# Nanobody substitutions against a Sphingomonadaceae translation initiation inhibitor

The target is a translation initiation inhibitor from Sphingomonadaceae, possibly a single domain of the protein.

Target sequence: MPEWQEAQQQIGFAQAVRHGNMLRLSGTASMGDGFVSVHAGDFEAQLRHVYGAIGRTLDHYGVGFEAIVRETMYVTDMDALAAAIPLRRSFYGDGTFPAATAVEVRRLLLPELLVEIEVDAALPG

Starting nanobody (the binder), numbered sequentially along the chain: DVQLQESGGGLVQAGGSLRLSCAASGSISRFFSMGWWRQAPGKEREFVARIYDGDSISLADSVKGRFTISIDSAENTLALQMNRLKPEDTAVYYCFAQANRHYWGQGTQVTVSS

Backbone model:
């Protein structure tokens, strides 16, 4: 995966791993070029950035959001996530929604990060 | 509600070019992404290209270097420039928009003869 390749090597993670017909994505947060946080203080902008990065990863494997079967959302403010549910829903459209979990955590990797999302996707056989 | 209308499909010889257009009935500057999928007979619909509102672009490996995706905000259209076409590119091409919902066009046939 082309995004954040240097961080992947330095920290020791893969942006996505394919195992059989399942694609497992690492938790995605609002990280820009150079693996620095972007959109500090702006939950909805971070959410859009996260789903943009997830979307680009799915594009690389030739699937869309309908392929996502599991989504786990880690947030630092559950009220912010609740207010953003219509926005989150819009990324999936009117179609199939994944099995989903949302949890509030004290902190993500960097203090300005407000949301991190990990997904699993089913690839066609 | 957004309506999408594709145009520009047709019959072309291998090695040729076609330009597909997709007209949208809403302001495309407000969409999260727009793109193209295609479906050949007897096959599943497959991803071709997508452009996001931040101007990042994704292309399927099979079309990289041959296809270019762009938005014309003044005409409110999405375009797909297809160069060096191959018989394997023969399919119905669908315009897709990711906005408040997911919207699909009706499709336009592209046929590449050898």
């Amino acid at each position: 995966m082309p995004e954040w390749q240097e961080a992947q090597q330095q920290i020791g993670f893969a942006q996505a791993v394919r195992h059989g017909n399942m694609l497992r994505l690492s938790g995605t947060a609002s990280m820009g070029d150079g693996f620095v946080s972007v959109h500090a203080g702006d939950f909805e902008a971070q959410l859009r950035h996260v789903y943009g990065a997830i979307g680009r990863t799915l594009d690389h494997y030739g699937v869309g959001f309908e392929a996502i079967v599991r989504e786990t959302m880690y947030v630092t403010d559950m009220d912010a996530l609740a207010a953003a549910i219509p926005l989150r829903r819009s990324f999936y459209g009117d179609g199939t929604f994944p099995a989903a979990t949302a949890v509030e955590v004290r902190r993500l990797l960097l203090p300005e990060l407000l949301v991190e999302i990990e997904v699993d996707a089913a690839l066609p056989g | 509600d957004v309506q999408l209308q594709e145009s520009g499909g047709g019959l072309v010889q291998a090695g040729g070019s076609l330009r597909l257009s997709c007209a949208a009935s809403g302001s495309i500057s407000r969409f999260f992404s727009m793109g193209w999928w295609r479906q050949a007979p007897g096959k599943e619909r497959e991803f071709v290209a997508r452009i996001y509102d931040g101007d990042s672009i994704s292309l399927a490996d099979s079309v990289k270097g041959r296809f270019t995706i762009s938005i014309d905000s003044a005409e409110n259209t999405l375009a797909l420039q297809m160069n060096r076409l191959k018989p394997e590119d023969t399919a119905v091409y669908y315009c897709f928009a990711q906005a408040n919902r997911h919207y699909w066009g009706q499709g336009t046939q592209v046929t590449v003869s050898s």

All structures and effects on binding described here are estimates from computation, and none has been measured.

## 1. S56E and Q98E

The first design combines S56E in the binder's CDR2 with Q98E in CDR3, and its predicted hold on the target is far looser than that of the starting nanobody. Originally, S56 only grazes target R56, while Q98 forms a hydrogen bond to the backbone of target F91. The variant has no reliable binding pose, so its contacts are unknown. Glutamate lacks the amide NH₂ of glutamine and could not donate a hydrogen bond to a backbone carbonyl, although the pairing prevents blaming either substitution alone. The starting nanobody remains the current lead.

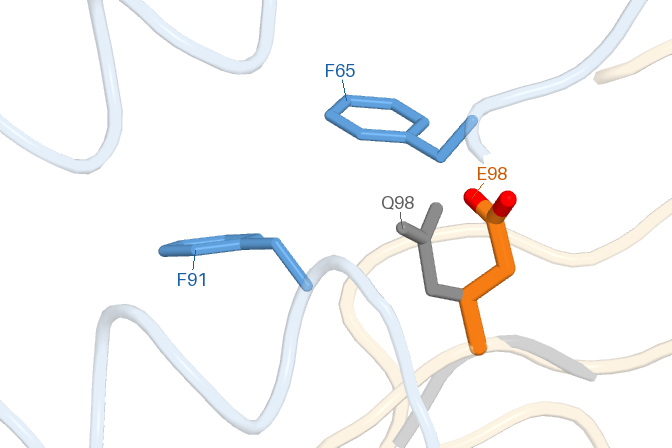
Q98E near target F65 and F91, overlaid on the earlier pose, with the old side chain in gray, the new one in orange and target residues in blue. These views use one predicted model apiece and draw its polar contacts as dashes; a bond that most other predictions lack is treated as absent in the text.

## 2. Q98I

Tested alone, Q98I makes predicted binding much worse, and no dependable pose emerges. Isoleucine replaces a flexible polar side chain with a branched hydrocarbon that cannot make the hydrogen bond to the backbone of target F91. Either the loss of that bond or the extra bulk near the CDR3 main chain could be responsible. The substitution is dropped.

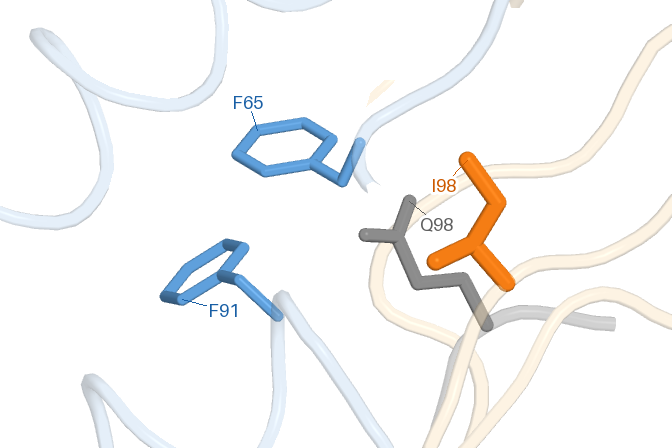
Q98I with target F65 and F91.

## 3. R101T

With R101T in CDR3, the binder is predicted to fall far short of the current lead. R101 makes only marginal contact with target loop residues G93 and D94, yet the threonine variant cannot be placed on the target with confidence. So light a contact does not explain a loss of this size. Threonine branches at its β-carbon and may suit the local shape of CDR3 poorly. The current lead stands.

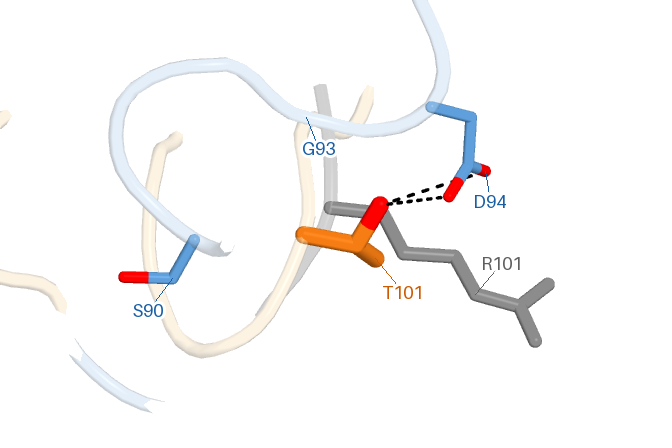
R101T with target S90, G93 and D94.

## 4. F32P and Y52F

Pairing F32P in CDR1 with Y52F in CDR2 loosens the modelled hold sharply and leaves no credible pose. In the current lead, F32 rests against target Y51, G52 and F91. Binder Y52 lies against target R56 and forms hydrogen bonds to target D59 and the backbones of G55 and R56.

Proline removes an aromatic surface and constrains CDR1, while phenylalanine keeps the ring at position 52 but lacks its hydrogen-bonding hydroxyl. Either could account for the result, and neither is kept.

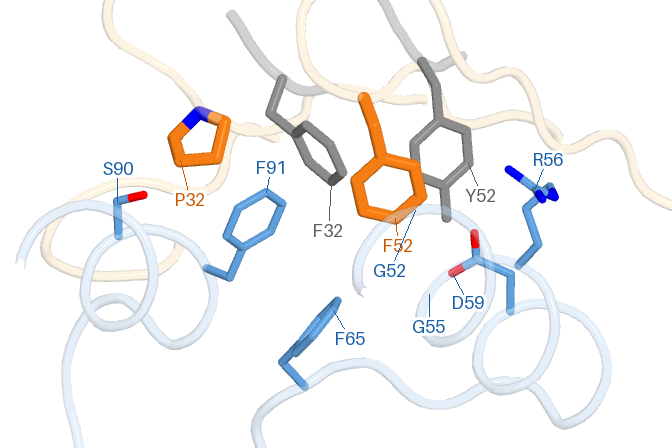
Y52F and F32P with target G52, G55, R56, D59, F65, S90 and F91.

## 5. Y52W and H102D

For Y52W together with H102D in CDR3, predicted binding worsens greatly, and the pose is unresolved. Binder Y52 supplies hydrogen bonds around target G55, R56 and D59. H102 bonds to the backbone of target F91 and packs against F91, Y92 and G93.

Tryptophan is larger than tyrosine but is still an aromatic hydrogen-bond donor. Aspartate gives up both the ring and the donor of histidine and adds a negative charge. This makes H102D a plausible cause, though the design does not separate the two. The pair is discarded.

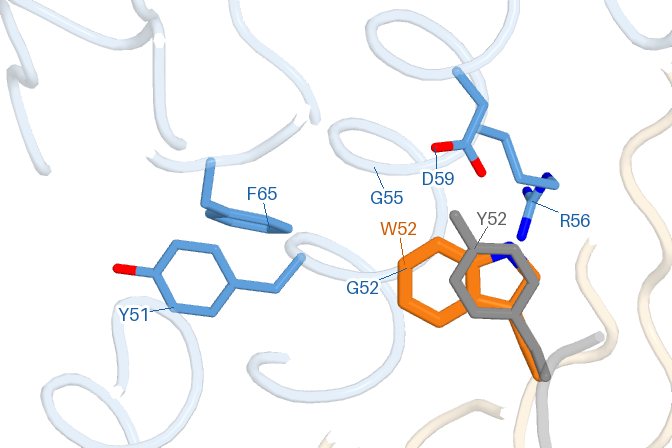
Y52W with target Y51, G52, G55, R56, D59 and F65.

## 6. Q98L

With Q98L in place, the binder is expected to underperform the current lead by a wide margin, and it has no trustworthy pose. Leucine is close to glutamine in size and lacks the β-branch of isoleucine, but it is equally unable to bond to the backbone of target F91. The shared result suggests that the polar amide matters more than the shape of the replacement. Q98 stays.

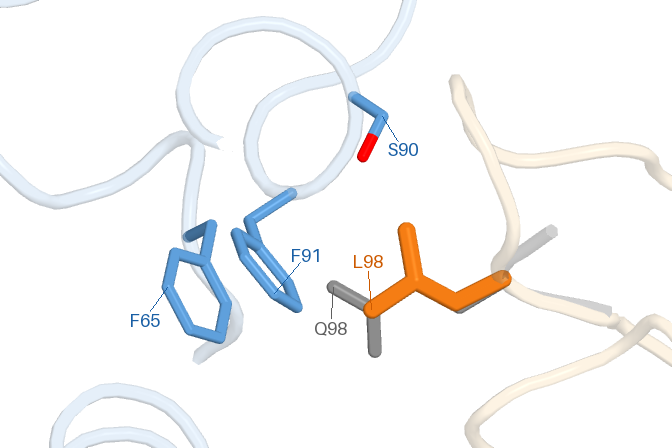
Q98L overlaid on the earlier pose, with target F65, S90 and F91.

## 7. A99V

The CDR3 substitution A99V leaves the predicted hold far weaker. A99 only brushes target S90, and the valine variant yields no reliable pose, so the contacts do not account for the loss. One possibility is that a β-branched residue disturbs the loop that presents binder Q98 and H102 to the target. The current lead is unchanged.

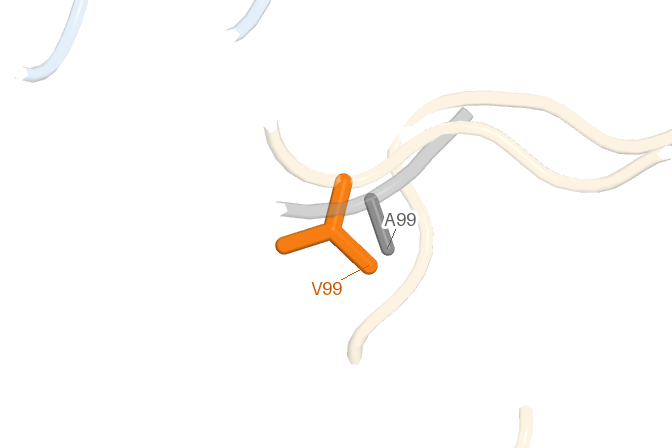
A99V overlaid on the earlier pose, with no target residue close enough to be drawn.

## 8. R50H and R101N

When R50H in CDR2 is combined with R101N, predicted binding improves. R50 forms a salt bridge with target D59, whereas H50 forms a hydrogen bond to that residue and still packs against it. In place of the glancing contact of R101, N101 settles against target G93 and D94 and bonds to both the side chain and the backbone of D94. Elsewhere, binder Y52 loses its hydrogen bond to the backbone of target R56.

The short asparagine amide can both donate and accept hydrogen bonds, which appears to suit this target loop, and a salt bridge to D59 seems dispensable. The gain belongs to the pair, since neither substitution is tested alone. Both are carried into the new current lead.

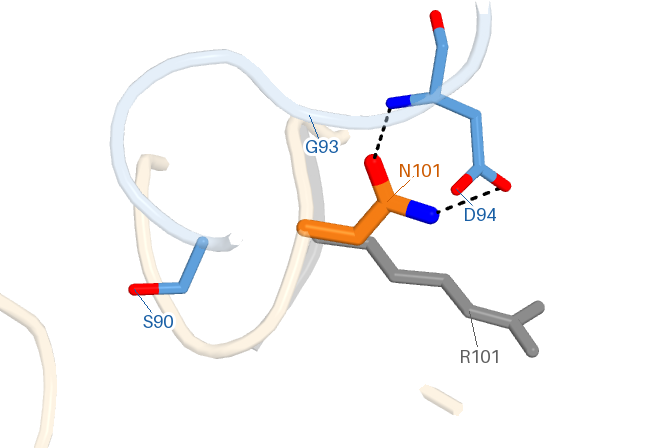
R101N with target S90, G93 and D94.

## 9. S56G

With S56G, the binder underperforms the current lead in the prediction. The faint contact between binder S56 and target R56 disappears, as glycine makes no persistent contact with the target. That contact alone seems too small to explain the decline, and the added flexibility of glycine may also leave CDR2 less well organized. Serine is retained.

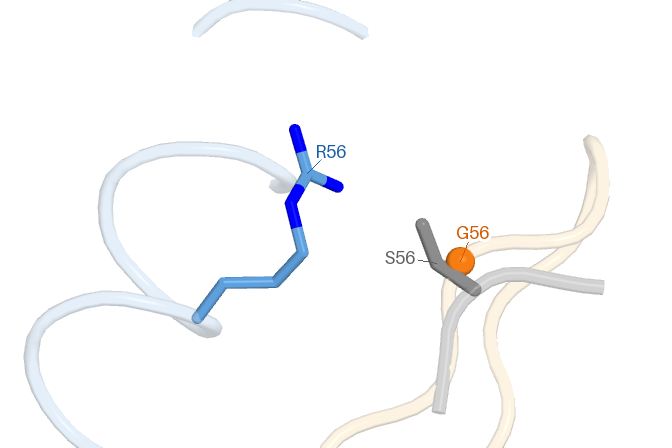
S56G with target R56.

## 10. Y52W

Introduced alone into the current lead, Y52W tightens the predicted hold. The tyrosine packs against target R56 and bonds to D59 and the backbone of G55. Tryptophan gives up the backbone bond but keeps a hydrogen bond to D59, and its larger ring spreads over target G52, G55, R56 and D59. Glycines leave the surface of a helix exposed, which probably lets the flat indole lie close against it.

CDR1 contacts shift as well. Binder F32 leaves target Y51 and G52 and meets L87, while binder R30 comes near the similarly charged target R48. The result casts more suspicion on H102D in design 5, although the background now also contains H50 and N101. Y52W joins the current lead.

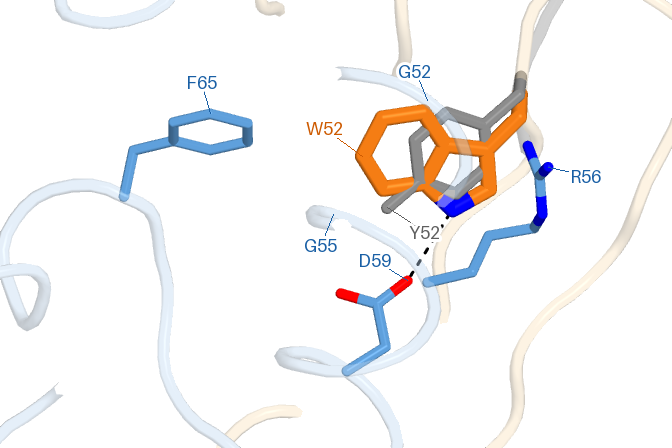
Y52W with target G52, G55, R56, D59 and F65.

## 11. D53E

The CDR2 substitution D53E improves predicted binding. D53 has no lasting contact with the target, whereas E53 forms a salt bridge with target R48. The charge is unchanged, so the likely advantage is reach: an extra methylene brings the carboxylate within range of the arginine. It may also offset repulsion between target R48 and binder R30. This design becomes the current lead.

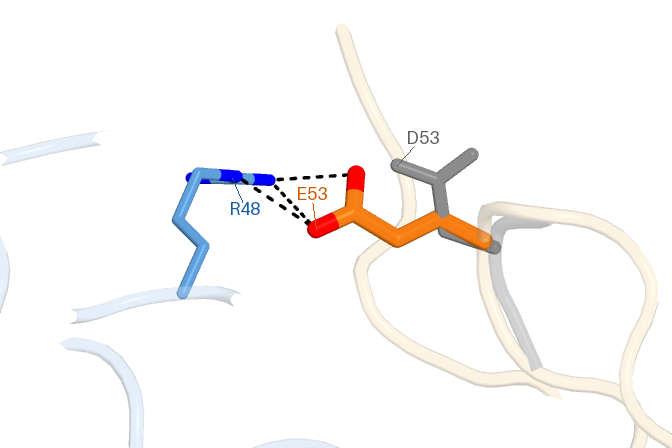
D53E with target R48.

## 12. N100G

With N100G in CDR3, the binder is predicted to trail the current lead badly, and its pose becomes uncertain. N100 has only a fleeting contact with target S90, which offers little explanation. Glycine may instead loosen the loop immediately before binder N101 and H102, which both bond to the target backbone. The substitution is not adopted.

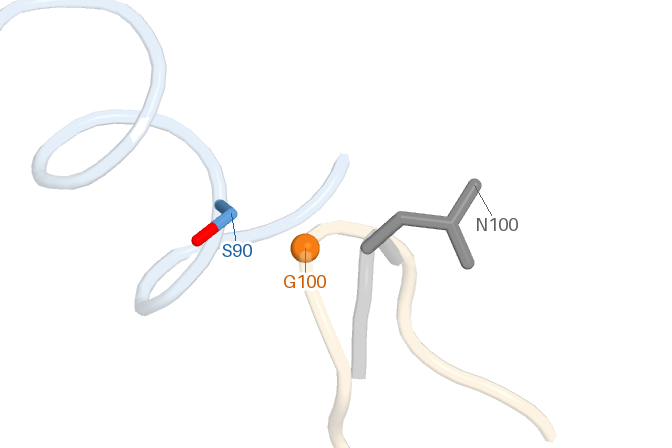
N100G overlaid on the earlier pose, with target S90.

## 13. S58V and N100G

Combining S58V in CDR2 with N100G makes the modelled hold far looser, with no dependable pose. Binder S58 lies against target D59 and forms a hydrogen bond to it that valine cannot make, while N100 barely reaches target S90. Because N100G causes a large loss by itself, this design says little about the cost of S58V. Both are set aside.

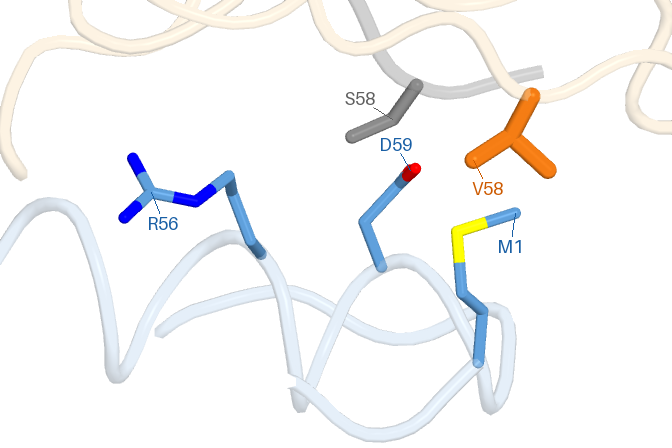
S58V with target M1, R56 and D59.

## 14. Q98E and H102V

For Q98E paired with H102V, predicted binding deteriorates severely, and no convincing pose is found. In the current lead, both Q98 and H102 form hydrogen bonds to the backbone of target F91. Q98 also rests on target F65, and H102 on Y92 and G93.

Neither glutamate nor valine has a side-chain donor under ordinary conditions, so the pair probably removes this attachment to F91. The individual contributions are unknown, but every design that replaces Q98 or H102 has fared much worse. The current lead keeps both residues.

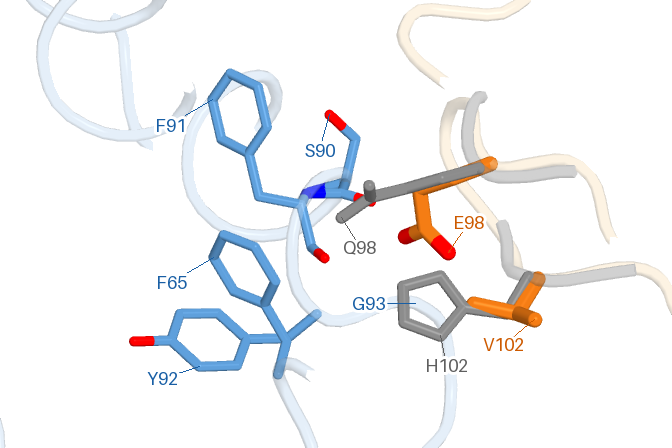
H102V and Q98E overlaid on the earlier pose, with target F65, S90, F91, Y92 and G93.

## 15. S56P

With S56P in place, the binder is expected to perform far below the current lead and cannot be positioned reliably. By this stage, binder S56 packs against target R56. Proline removes the hydroxyl and the backbone NH and restricts the main chain, which could distort CDR2. Together with S56G, this suggests that the position tolerates neither added rigidity nor added flexibility. S56 is kept.

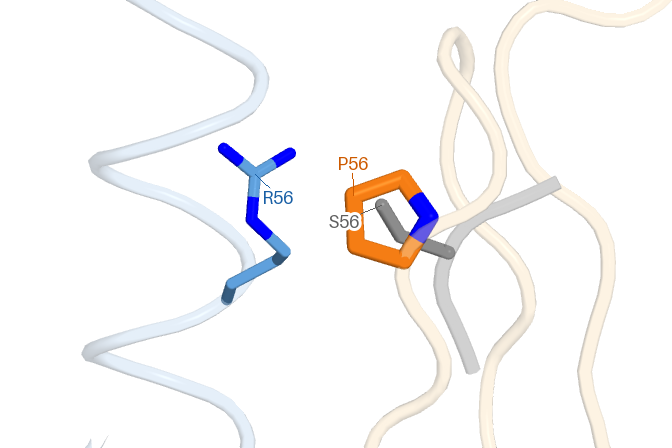
S56P with target R56.

## 16. D55G and A99E

The combination of D55G in CDR2 and A99E in CDR3 leaves the predicted hold about the same. Binder position 55 has no stable target contact as either aspartate or glycine, and E99 grazes target S90 just as alanine does. Elsewhere, binder R30 no longer sits near target R48, and binder S56 stops packing against target R56, changes that may offset each other.

The tolerance of glutamate suggests that the problem with A99V is branching rather than size, although the backgrounds differ. Neither substitution is carried forward.

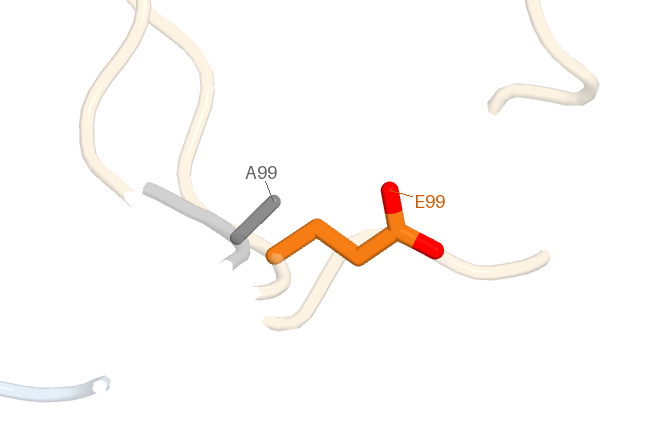
A99E, with no target residue close enough to be drawn.

## The best design and what the target favors

Design 11 is the best overall, carrying R50H, Y52W, D53E and R101N. It is predicted to bind far better than the starting nanobody, and its interface is modelled with confidence.

Final sequence: DVQLQESGGGLVQAGGSLRLSCAASGSISRFFSMGWWRQAPGKEREFVAHIWEGDSISLADSVKGRFTISIDSAENTLALQMNRLKPEDTAVYYCFAQANNHYWGQGTQVTVSS

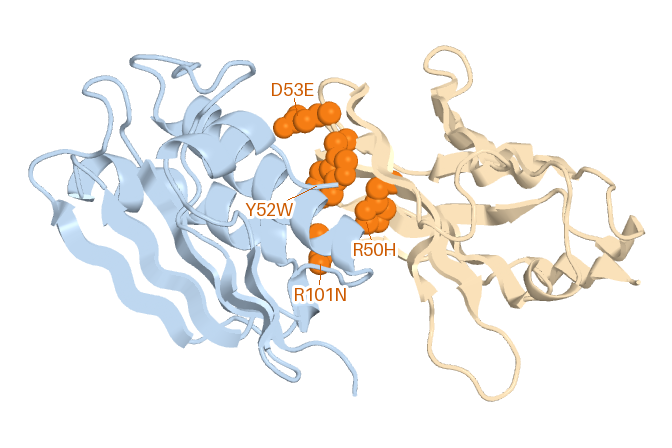
The whole final complex, with the target in pale blue, the binder in pale orange and the side chains that differ from the start as orange spheres.

Along the target helix from R48 to D59, the predictions favor a broad aromatic hydrogen-bond donor at binder position 52 and an acid at 53 long enough to reach target R48. Target D59 takes hydrogen bonds from binder H50, W52 and S58. Binder F32 covers target R48 and F91, while framework residues W37 and F47, which are never varied, together cover target D59 and the G62 to G64 loop.

From target F91 to D94, the predictions favor polar side chains that can bond to exposed backbone. Binder Q98 and H102 engage F91, and N101, gained alongside H50, engages D94.

The predictions argue against hydrophobic replacements for Q98, β-branched residues at 99 and 101, glycine at 56 or 100, and proline at 56. Glutamate at 98, replacements for H102, and the substitutions F32P, Y52F and S58V also appear unfavorable, though only in combinations. Even binder residues that hardly contact the target call for care, probably because they shape the loops that do.